Interviewer: The target is a winged helix-turn-helix transcriptional regulator from Actinomycetes.

Target sequence: MTDLTPEPAAVPDLDLPTEAQVVVAVTTLALLADPTRLRVLWLLARGDREVSALSALTGASASATSQHLAKLRLAGLVSMRKDGRSHVYSARGAHVRALVDEALYYADHRVSGEPDHQ

Starting nanobody, numbered sequentially along the chain: QVQLQESGGGLVQAGGSLRLSCAASGSNIKNFFVGWYRQAPGKQRELVAVIYGRYTAYADSVKGRFTISRDNAKNTVYLQMDSLRPEDTAVYYCNAETTTINGENYWGQGTQVTVSS

Modelled complex:
């Protein structure tokens, strides 16, 4: 028997994500693992909202909702602006919206039994 | 159950430094989202820093002055606060959240930081 068992060759030109990219991606996914935080972000992907609306729609208390929003905002997934005395929250950018949409699109296909589009 | 004990608060002059500690017992918190919140009198509790693994993030009001870090061997998260201002006066709370579905949140009792002119 030869002693040479070659490792599978690394694919040349494959650009692995950087450590910094992986850290941010993993943190983002871990933040979305909370069902209330996922619902909050999904609602914000559909329109800007205040804490009271998010609290009512998710069933979380206003305090819990504010804490979820604070974590999402610090992680760069939502932004906040003042509109008079109201604090209005938005999903931060098209990539965040797409991420949430694809996660729930996939989940809907799994629940309904429909195969993925591809 | 996880218990969190904050320490390191106190009175300091503006421009000074303090290091807060959040020591955890009951479970290892190395894979938790750990954050420092602060609450000044008459204000809502504000998240100022988070750490998750190697990820860190800061509120704009403290960015460049505060540094969150962790020592996994001691099961402890730190907040180094430099260039302190009177506006930083608050009770500082440690929060640890599990990363599992139905994640649980644990809070410490708080530690007072007072920054005088």
């Amino acid at each position: 028997m030869t002693d040479l068992t070659p490792e599978p060759a690394a694919v040349p030109d494959l650009d692995l994500p950087t450590e910094a990219q992986v850290v941010v991606a993993v943190t983002t996914l871990a933040l979305l693992a909370d069902p209330t935080r996922l619902r909050v972000l999904w609602l914000l992907a559909r329109g800007d909202r205040e804490v009271s609306a998010l609290s009512a729609l998710t069933g979380a208390s206003a305090s819990a909702t504010s804490q979820h929003l604070a974590k999402l905002r610090l992680a760069g997934l939502v932004s906040m602006r003042k509109d008079g005395r109201s604090h209005v929250y938005s999903a931060r950018g098209a990539h965040v919206r797409a991420l949430v949409d694809e996660a729930l699109y996939y989940a809907d296909h799994r629940v309904s039994g429909e195969p993925d589009h591809q | 159950q996880v218990q969190l004990q904050e320490s390191g608060g106190g009175l300091v002059q503006a421009g000074g430094s303090l290091r807060l500690s959040c020591a955890a017992s009951g479970s290892n918190i190395k894979n938790f989202f750990v954050g420092w919140y602060r609450q000044a009198p008459g204000k809502q509790r504000e998240l100022v820093a988070v750490i998750y693994g190697r990820y860190t993030a800061y509120a704009d009001s403290v960015k460049g002055r505060f540094t969150i870090s962790r020592d996994n061997a001691k099961n402890t998260v730190y907040l180094q606060m430099d260039s302190l201002r009177p506006e930083d006066t608050a009770v500082y709370y440690c929060n640890a959240e599990t990363t599992t579905i139905n994640g649980e949140n644990y809070w410490g009792q708080g530690t007072q930081v007072t920054v005088s002119s």

Designer: Every structure and binding effect here is a computed prediction, plausible but unmeasured.

Interviewer: The binder's Tyr52, in CDR2, rests against the target's Thr27 and Ala30. How does Tyr52Arg compare with the starting design, our incumbent?

Designer: It probably underperforms, and no reliable binding pose emerges. A flexible, charged chain seems a poor substitute for a ring lying over these small, uncharged helix residues.

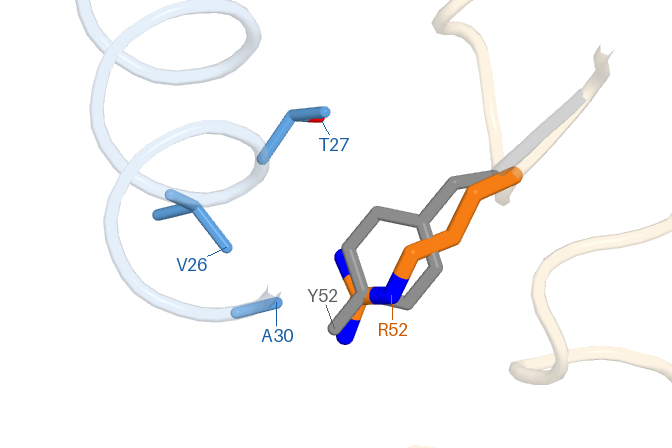
Tyr52Arg near the target's Val26, Thr27 and Ala30, with the old side chain gray, the new one orange and target residues blue. Dashes in these pictures mark polar contacts in a single prediction; only those that persist from model to model count as bonds in the text.

Interviewer: In CDR1, Phe33 contacts the target's Ala30 and Leu31. In CDR3, Glu97 forms salt bridges with the target's Arg37 and Lys71, though it sits near the like-charged Asp34. Is binding lower or higher after Phe33Tyr/Glu97Tyr?

Designer: Predicted to be lower, with the pose uncertain. The pair adds a hydroxyl at a nonpolar contact and removes a bridging charge. Either could be responsible.

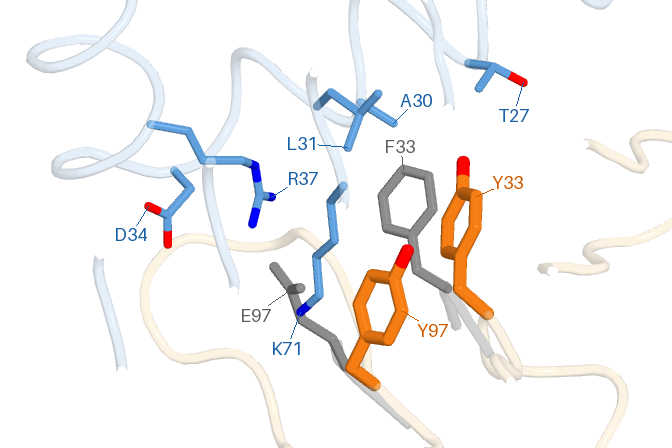
Phe33Tyr/Glu97Tyr with the target's Ala30, Leu31, Asp34, Arg37 and Lys71.

Interviewer: Tyr55 in CDR2 covers the target's Val23, Val24 and Thr27. What is the expected effect of Tyr55Glu?

Designer: It is expected to diminish binding, and the variant cannot be placed with confidence. A carboxylate would probably lose water against this largely hydrophobic patch without gaining a charged partner.

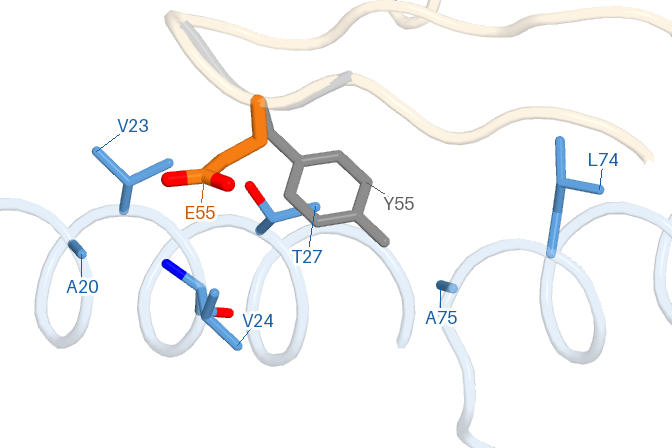
Tyr55Glu, overlaid on the earlier pose, near the target's Val23, Val24 and Thr27.

Interviewer: Ala59, also in CDR2, only grazes the target's Leu74. How does Ala59Tyr measure up?

Designer: It probably falls short of the incumbent. There is no dependable pose to inspect, but a large ring may be hard to accommodate here.

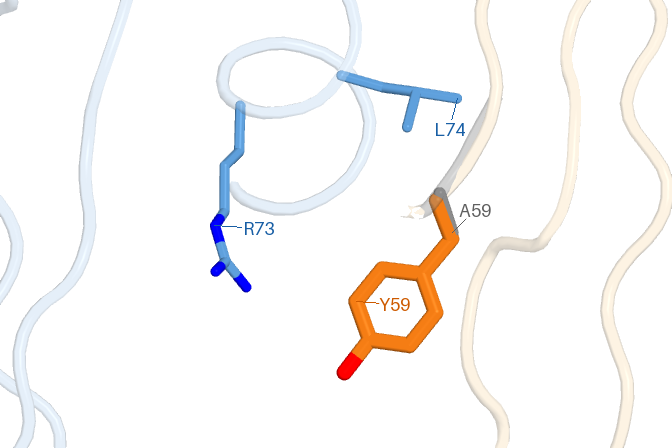
Ala59Tyr beside the target's Arg73 and Leu74.

Interviewer: Tyr52Pro/Asn102Leu changes the ring over the target's Thr27 and Ala30, plus a CDR3 residue with no lasting contact. Does binding go down or up?

Designer: Down, in the prediction, with no settled pose. Proline removes the aromatic surface and could distort CDR2, though I cannot separate its effect from the leucine's.

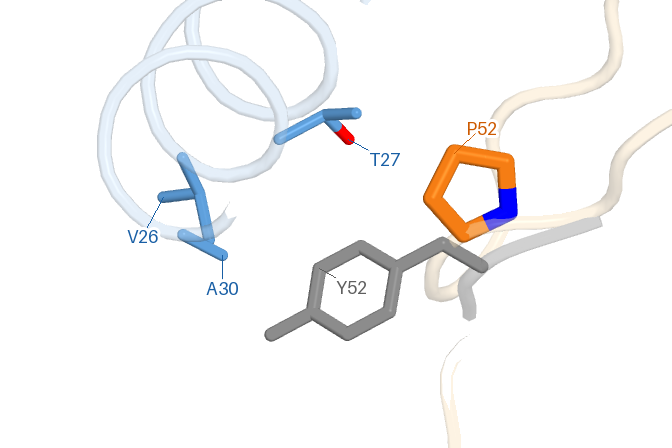
Tyr52Pro, overlaid on the earlier pose, with the target's Val26, Thr27 and Ala30.

Interviewer: Back at the tyrosine covering the target's Val23, Val24 and Thr27, what should we expect from Tyr55Val?

Designer: Weaker predicted binding, again without a trustworthy pose. Valine is hydrophobic but short. Taken with the glutamate result, this suggests the patch needs the reach and breadth of a ring.

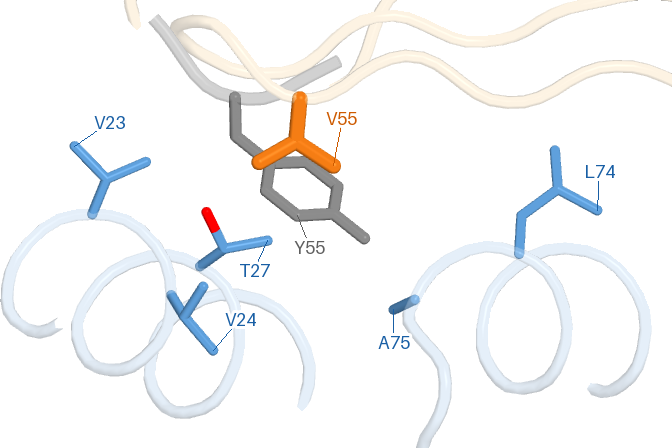
Tyr55Val near the target's Val23, Val24 and Thr27.

Interviewer: Ile29 in CDR1 has no consistent target contact, while Tyr52 lies on the target's Thr27 and Ala30. How do you rate Ile29Leu/Tyr52Leu?

Designer: It probably does worse than the incumbent, and its placement is unresolved. Every variant lacking Tyr52 has lost ground, which suggests the ring matters, although only the arginine variant changes that position alone.

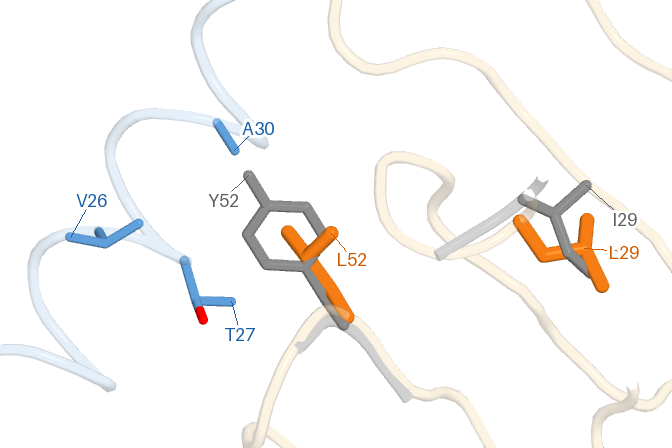
Ile29Leu/Tyr52Leu with the target's Val26, Thr27 and Ala30.

Interviewer: Thr100 in CDR3 makes no regular contact with the target. Is binding lower or higher with Thr100Asp?

Designer: Predicted to be much higher, so this variant becomes the incumbent. Asp100 merely brushes the target's Ala33 and Asp34, and those contacts don't explain so large a gain. An effect on the loop's shape is one possibility.

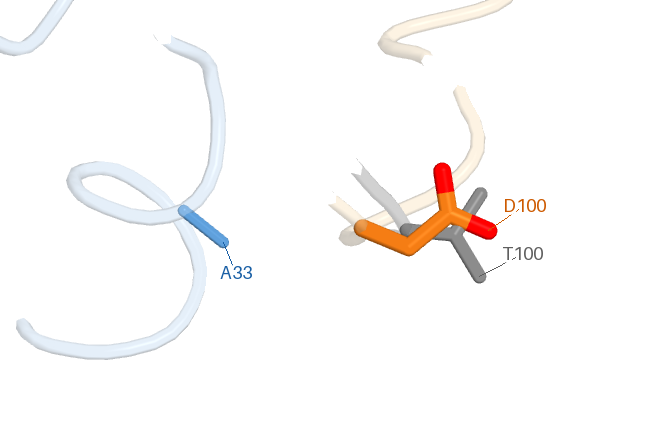
Thr100Asp beside the target's Ala33.

Interviewer: Tyr55 now sits against the target's Val23, Thr27 and Ala75, and Asn105 in CDR3 hydrogen-bonds to the target's Lys71. What is Tyr55Phe/Asn105Asp expected to do?

Designer: It is expected to enhance binding, and both replacements carry forward. Phe55 keeps the same contacts without the hydroxyl, while Asp105 turns the hydrogen bond into a salt bridge with Lys71. A less polar ring and an added charge pair could each help, but neither is tested alone.

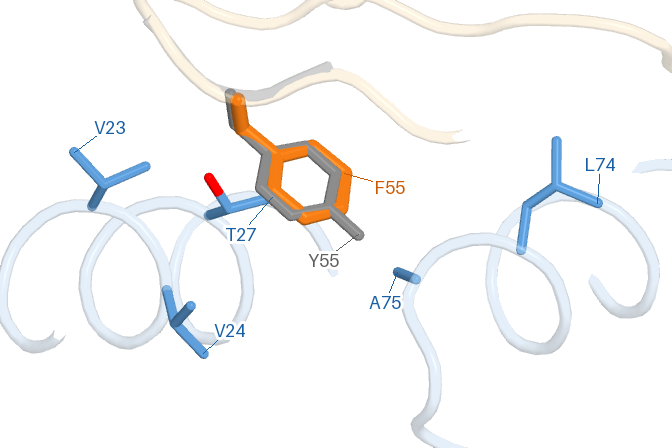
Tyr55Phe with the target's Val23, Val24, Thr27, Leu74 and Ala75.

Interviewer: Ala59 still just skims the target's Leu74. How does Ala59Asp compare with the incumbent?

Designer: It probably outperforms it, and takes its place. Asp59 forms a salt bridge with the target's Arg73. The likely benefit is that a nearly idle position now engages a positive charge on the helix that also carries Lys71.

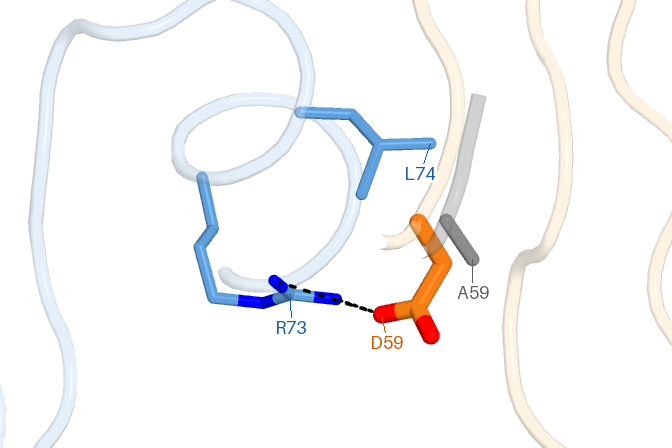
Ala59Asp beside the target's Arg73 and Leu74.

Interviewer: Ile101 in CDR3 lightly touches the target's Ala33 and Pro35. Does Ile101Pro lower or raise binding?

Designer: It lowers predicted binding, so Ile101 stays. Pro101 actually sits more firmly against Pro35, so contact alone doesn't account for the result. Proline's restricted backbone may suit the loop poorly.

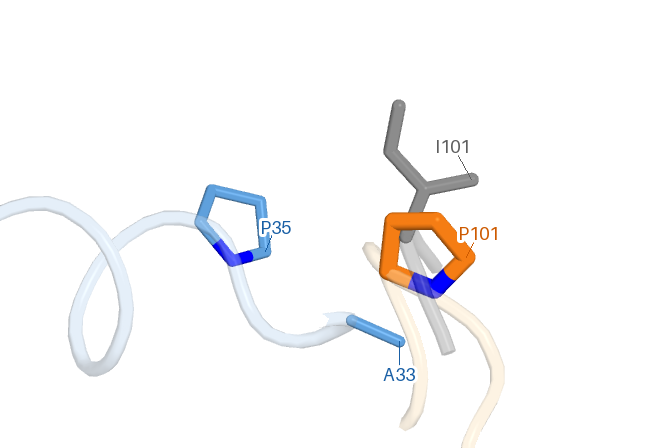
Ile101Pro with the target's Ala33 and Pro35.

Interviewer: Glu97 lies against the target's Lys71 and pairs with both it and Arg37, with Asp34 still close. What effect do you expect from Glu97Ile?

Designer: A sharp drop in predicted binding, with no credible pose. Isoleucine would relieve any repulsion from Asp34 but cannot form either salt bridge. Those bridges apparently matter much more.

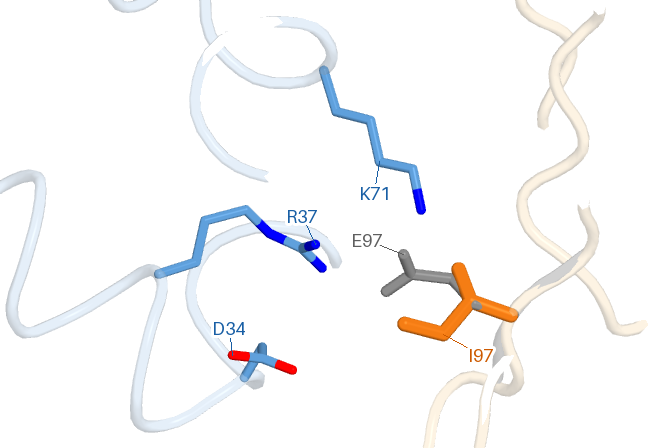
Glu97Ile, overlaid on the earlier pose, with the target's Asp34, Arg37 and Lys71.

Interviewer: Glu97Arg reverses that same charge among the target's Asp34, Arg37 and Lys71. How does it stand against the incumbent?

Designer: It probably does far worse, and it has no convincing pose either. Arginine could in principle pair with Asp34, but would face two positive neighbours. I infer that this site needs an acid.

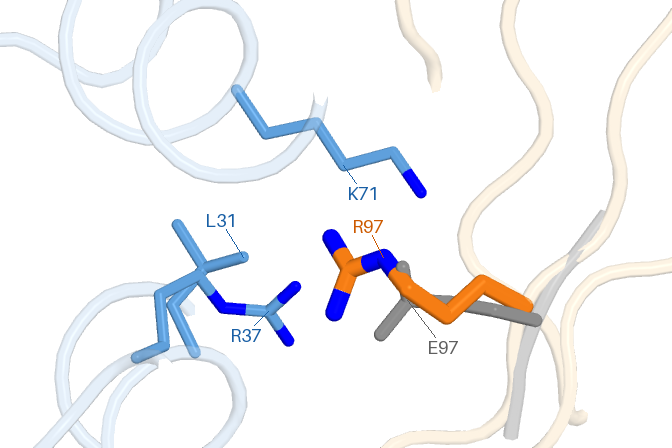
Glu97Arg, overlaid on the earlier pose, with the target's Leu31, Arg37 and Lys71.

Interviewer: Asp100 makes glancing contact with the target's Ala33, Asp34 and Pro35. Is binding lower or higher after Asp100Gly?

Designer: Neither: the prediction is essentially the same, and Asp100 stays. Gly100 makes a backbone-to-backbone hydrogen bond with Ala33, and the binder's Thr99 settles against that residue too. Either these contacts offset the lost side chain, or the aspartate contributes little directly.

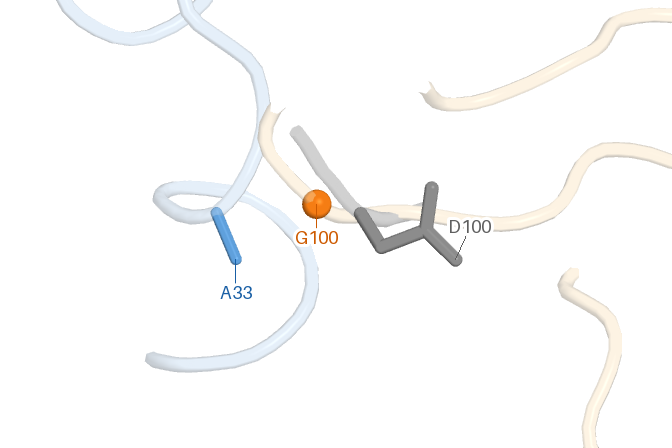
Asp100Gly beside the target's Ala33.

Interviewer: And the expected effect of Asp100Ser, on the same aspartate skirting the target's Ala33, Asp34 and Pro35?

Designer: No appreciable effect is expected, so the incumbent stands. Ser100 keeps those faint contacts. Since aspartate, glycine and serine perform alike, charge is unlikely to explain the earlier gain. Removing threonine, whose branching next to the backbone limits loop shapes, may be what counts.

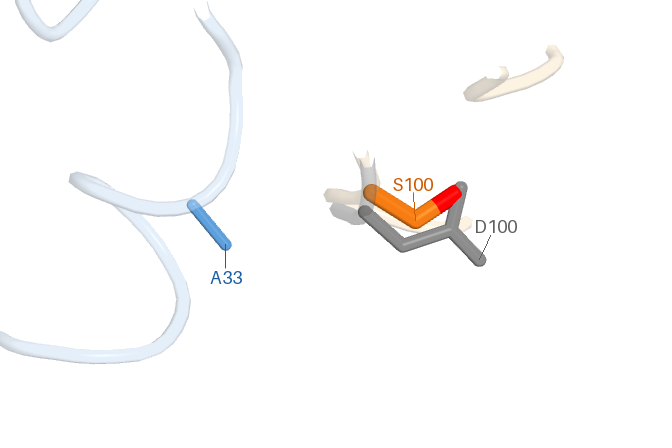
Asp100Ser beside the target's Ala33.

Interviewer: Asp59 holds a salt bridge to the target's Arg73. How does Asp59Gln compare?

Designer: It probably underperforms the incumbent. Gln59 loses the bridge and only brushes the target's Leu74, suggesting that a neutral polar group cannot stand in for the charge.

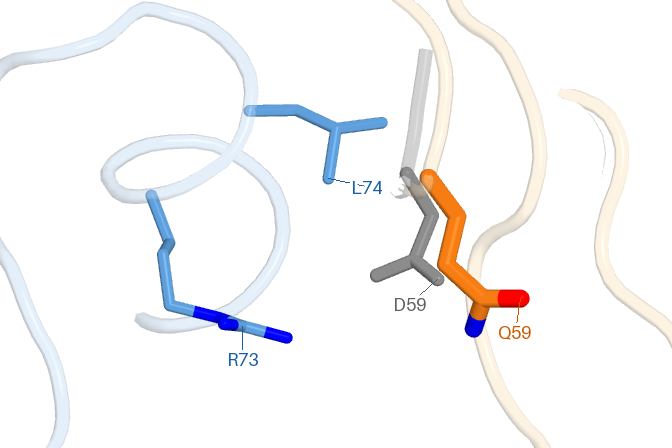
Asp59Gln with the target's Arg73 and Leu74.

Interviewer: Asp59Ile puts a hydrophobic side chain in place of that partner for Arg73. Lower or higher?

Designer: Lower, by prediction. Ile59 makes only marginal contact with the target's Leu74, so it seems to give up the salt bridge for very little packing.

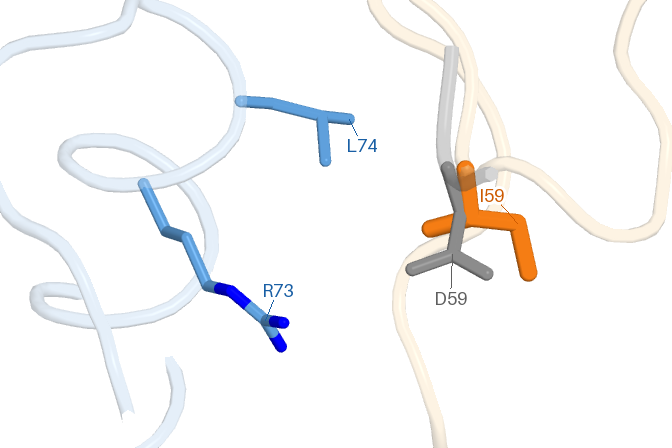
Asp59Ile with the target's Arg73 and Leu74.

Interviewer: What do you expect from Asp59Phe, which swaps the same bridge to Arg73 for an aromatic ring?

Designer: It is expected to diminish binding greatly. Phe59 hardly reaches Leu74, and the losses spread: the binder's Phe55 loses contact with Val23, and Asp105 loses its salt bridge with Lys71. The ring may shift the whole binder, which would also fit the poor result with tyrosine here.

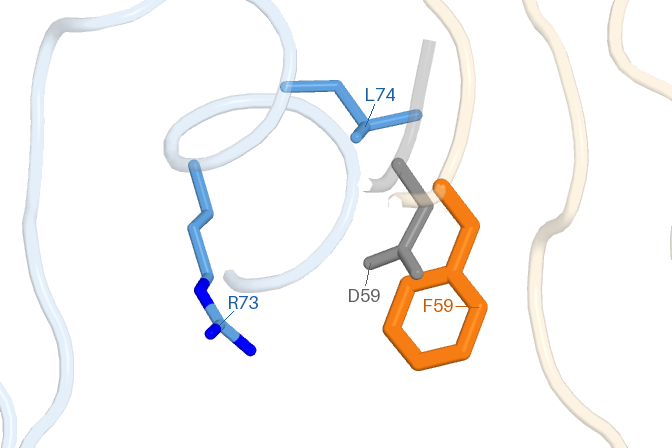
Asp59Phe with the target's Arg73 and Leu74.

Interviewer: Which design comes out best overall?

Designer: The incumbent carrying Tyr55Phe/Ala59Asp/Thr100Asp/Asn105Asp. It is predicted to bind far better than the starting design, with a confidently modelled interface.

Final sequence: QVQLQESGGGLVQAGGSLRLSCAASGSNIKNFFVGWYRQAPGKQRELVAVIYGRFTAYDDSVKGRFTISRDNAKNTVYLQMDSLRPEDTAVYYCNAETTDINGEDYWGQGTQVTVSS

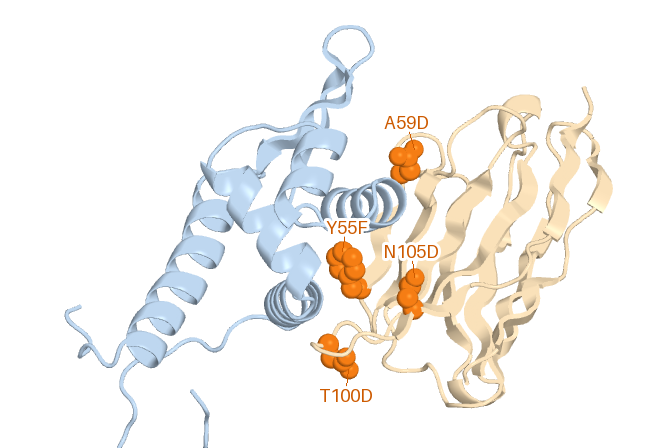
The final complex, with the target pale blue, the binder pale orange and side chains that differ from the start as orange spheres.

Interviewer: What does this target want from a binder?

Designer: The predictions favor acids facing its positive residues. The binder's Glu97 pairs with Arg37 and Lys71, Asp59 with Arg73, and Asp105 with Lys71, which Asn95 also hydrogen-bonds. The evidence is clearest at 97 and 59.

They also favor rings over the target's largely nonpolar helix face: Tyr52 on Thr27 and Ala30, Phe55 on Val23, Thr27 and Ala75, and Phe33 on Leu31 and Lys71. Further modelled contacts, never varied, come from the binder's Leu47, Val50 and Ala57 around Leu74, Trp107 on Gln67, and Arg54 pairing with Glu19.

At binder position 100, aspartate, serine and glycine serve about equally. The predictions argue against threonine there, proline at 101, losing the rings at 52 or 55, a hydrophobic or positive residue at 97, and uncharged side chains at 59, especially phenylalanine.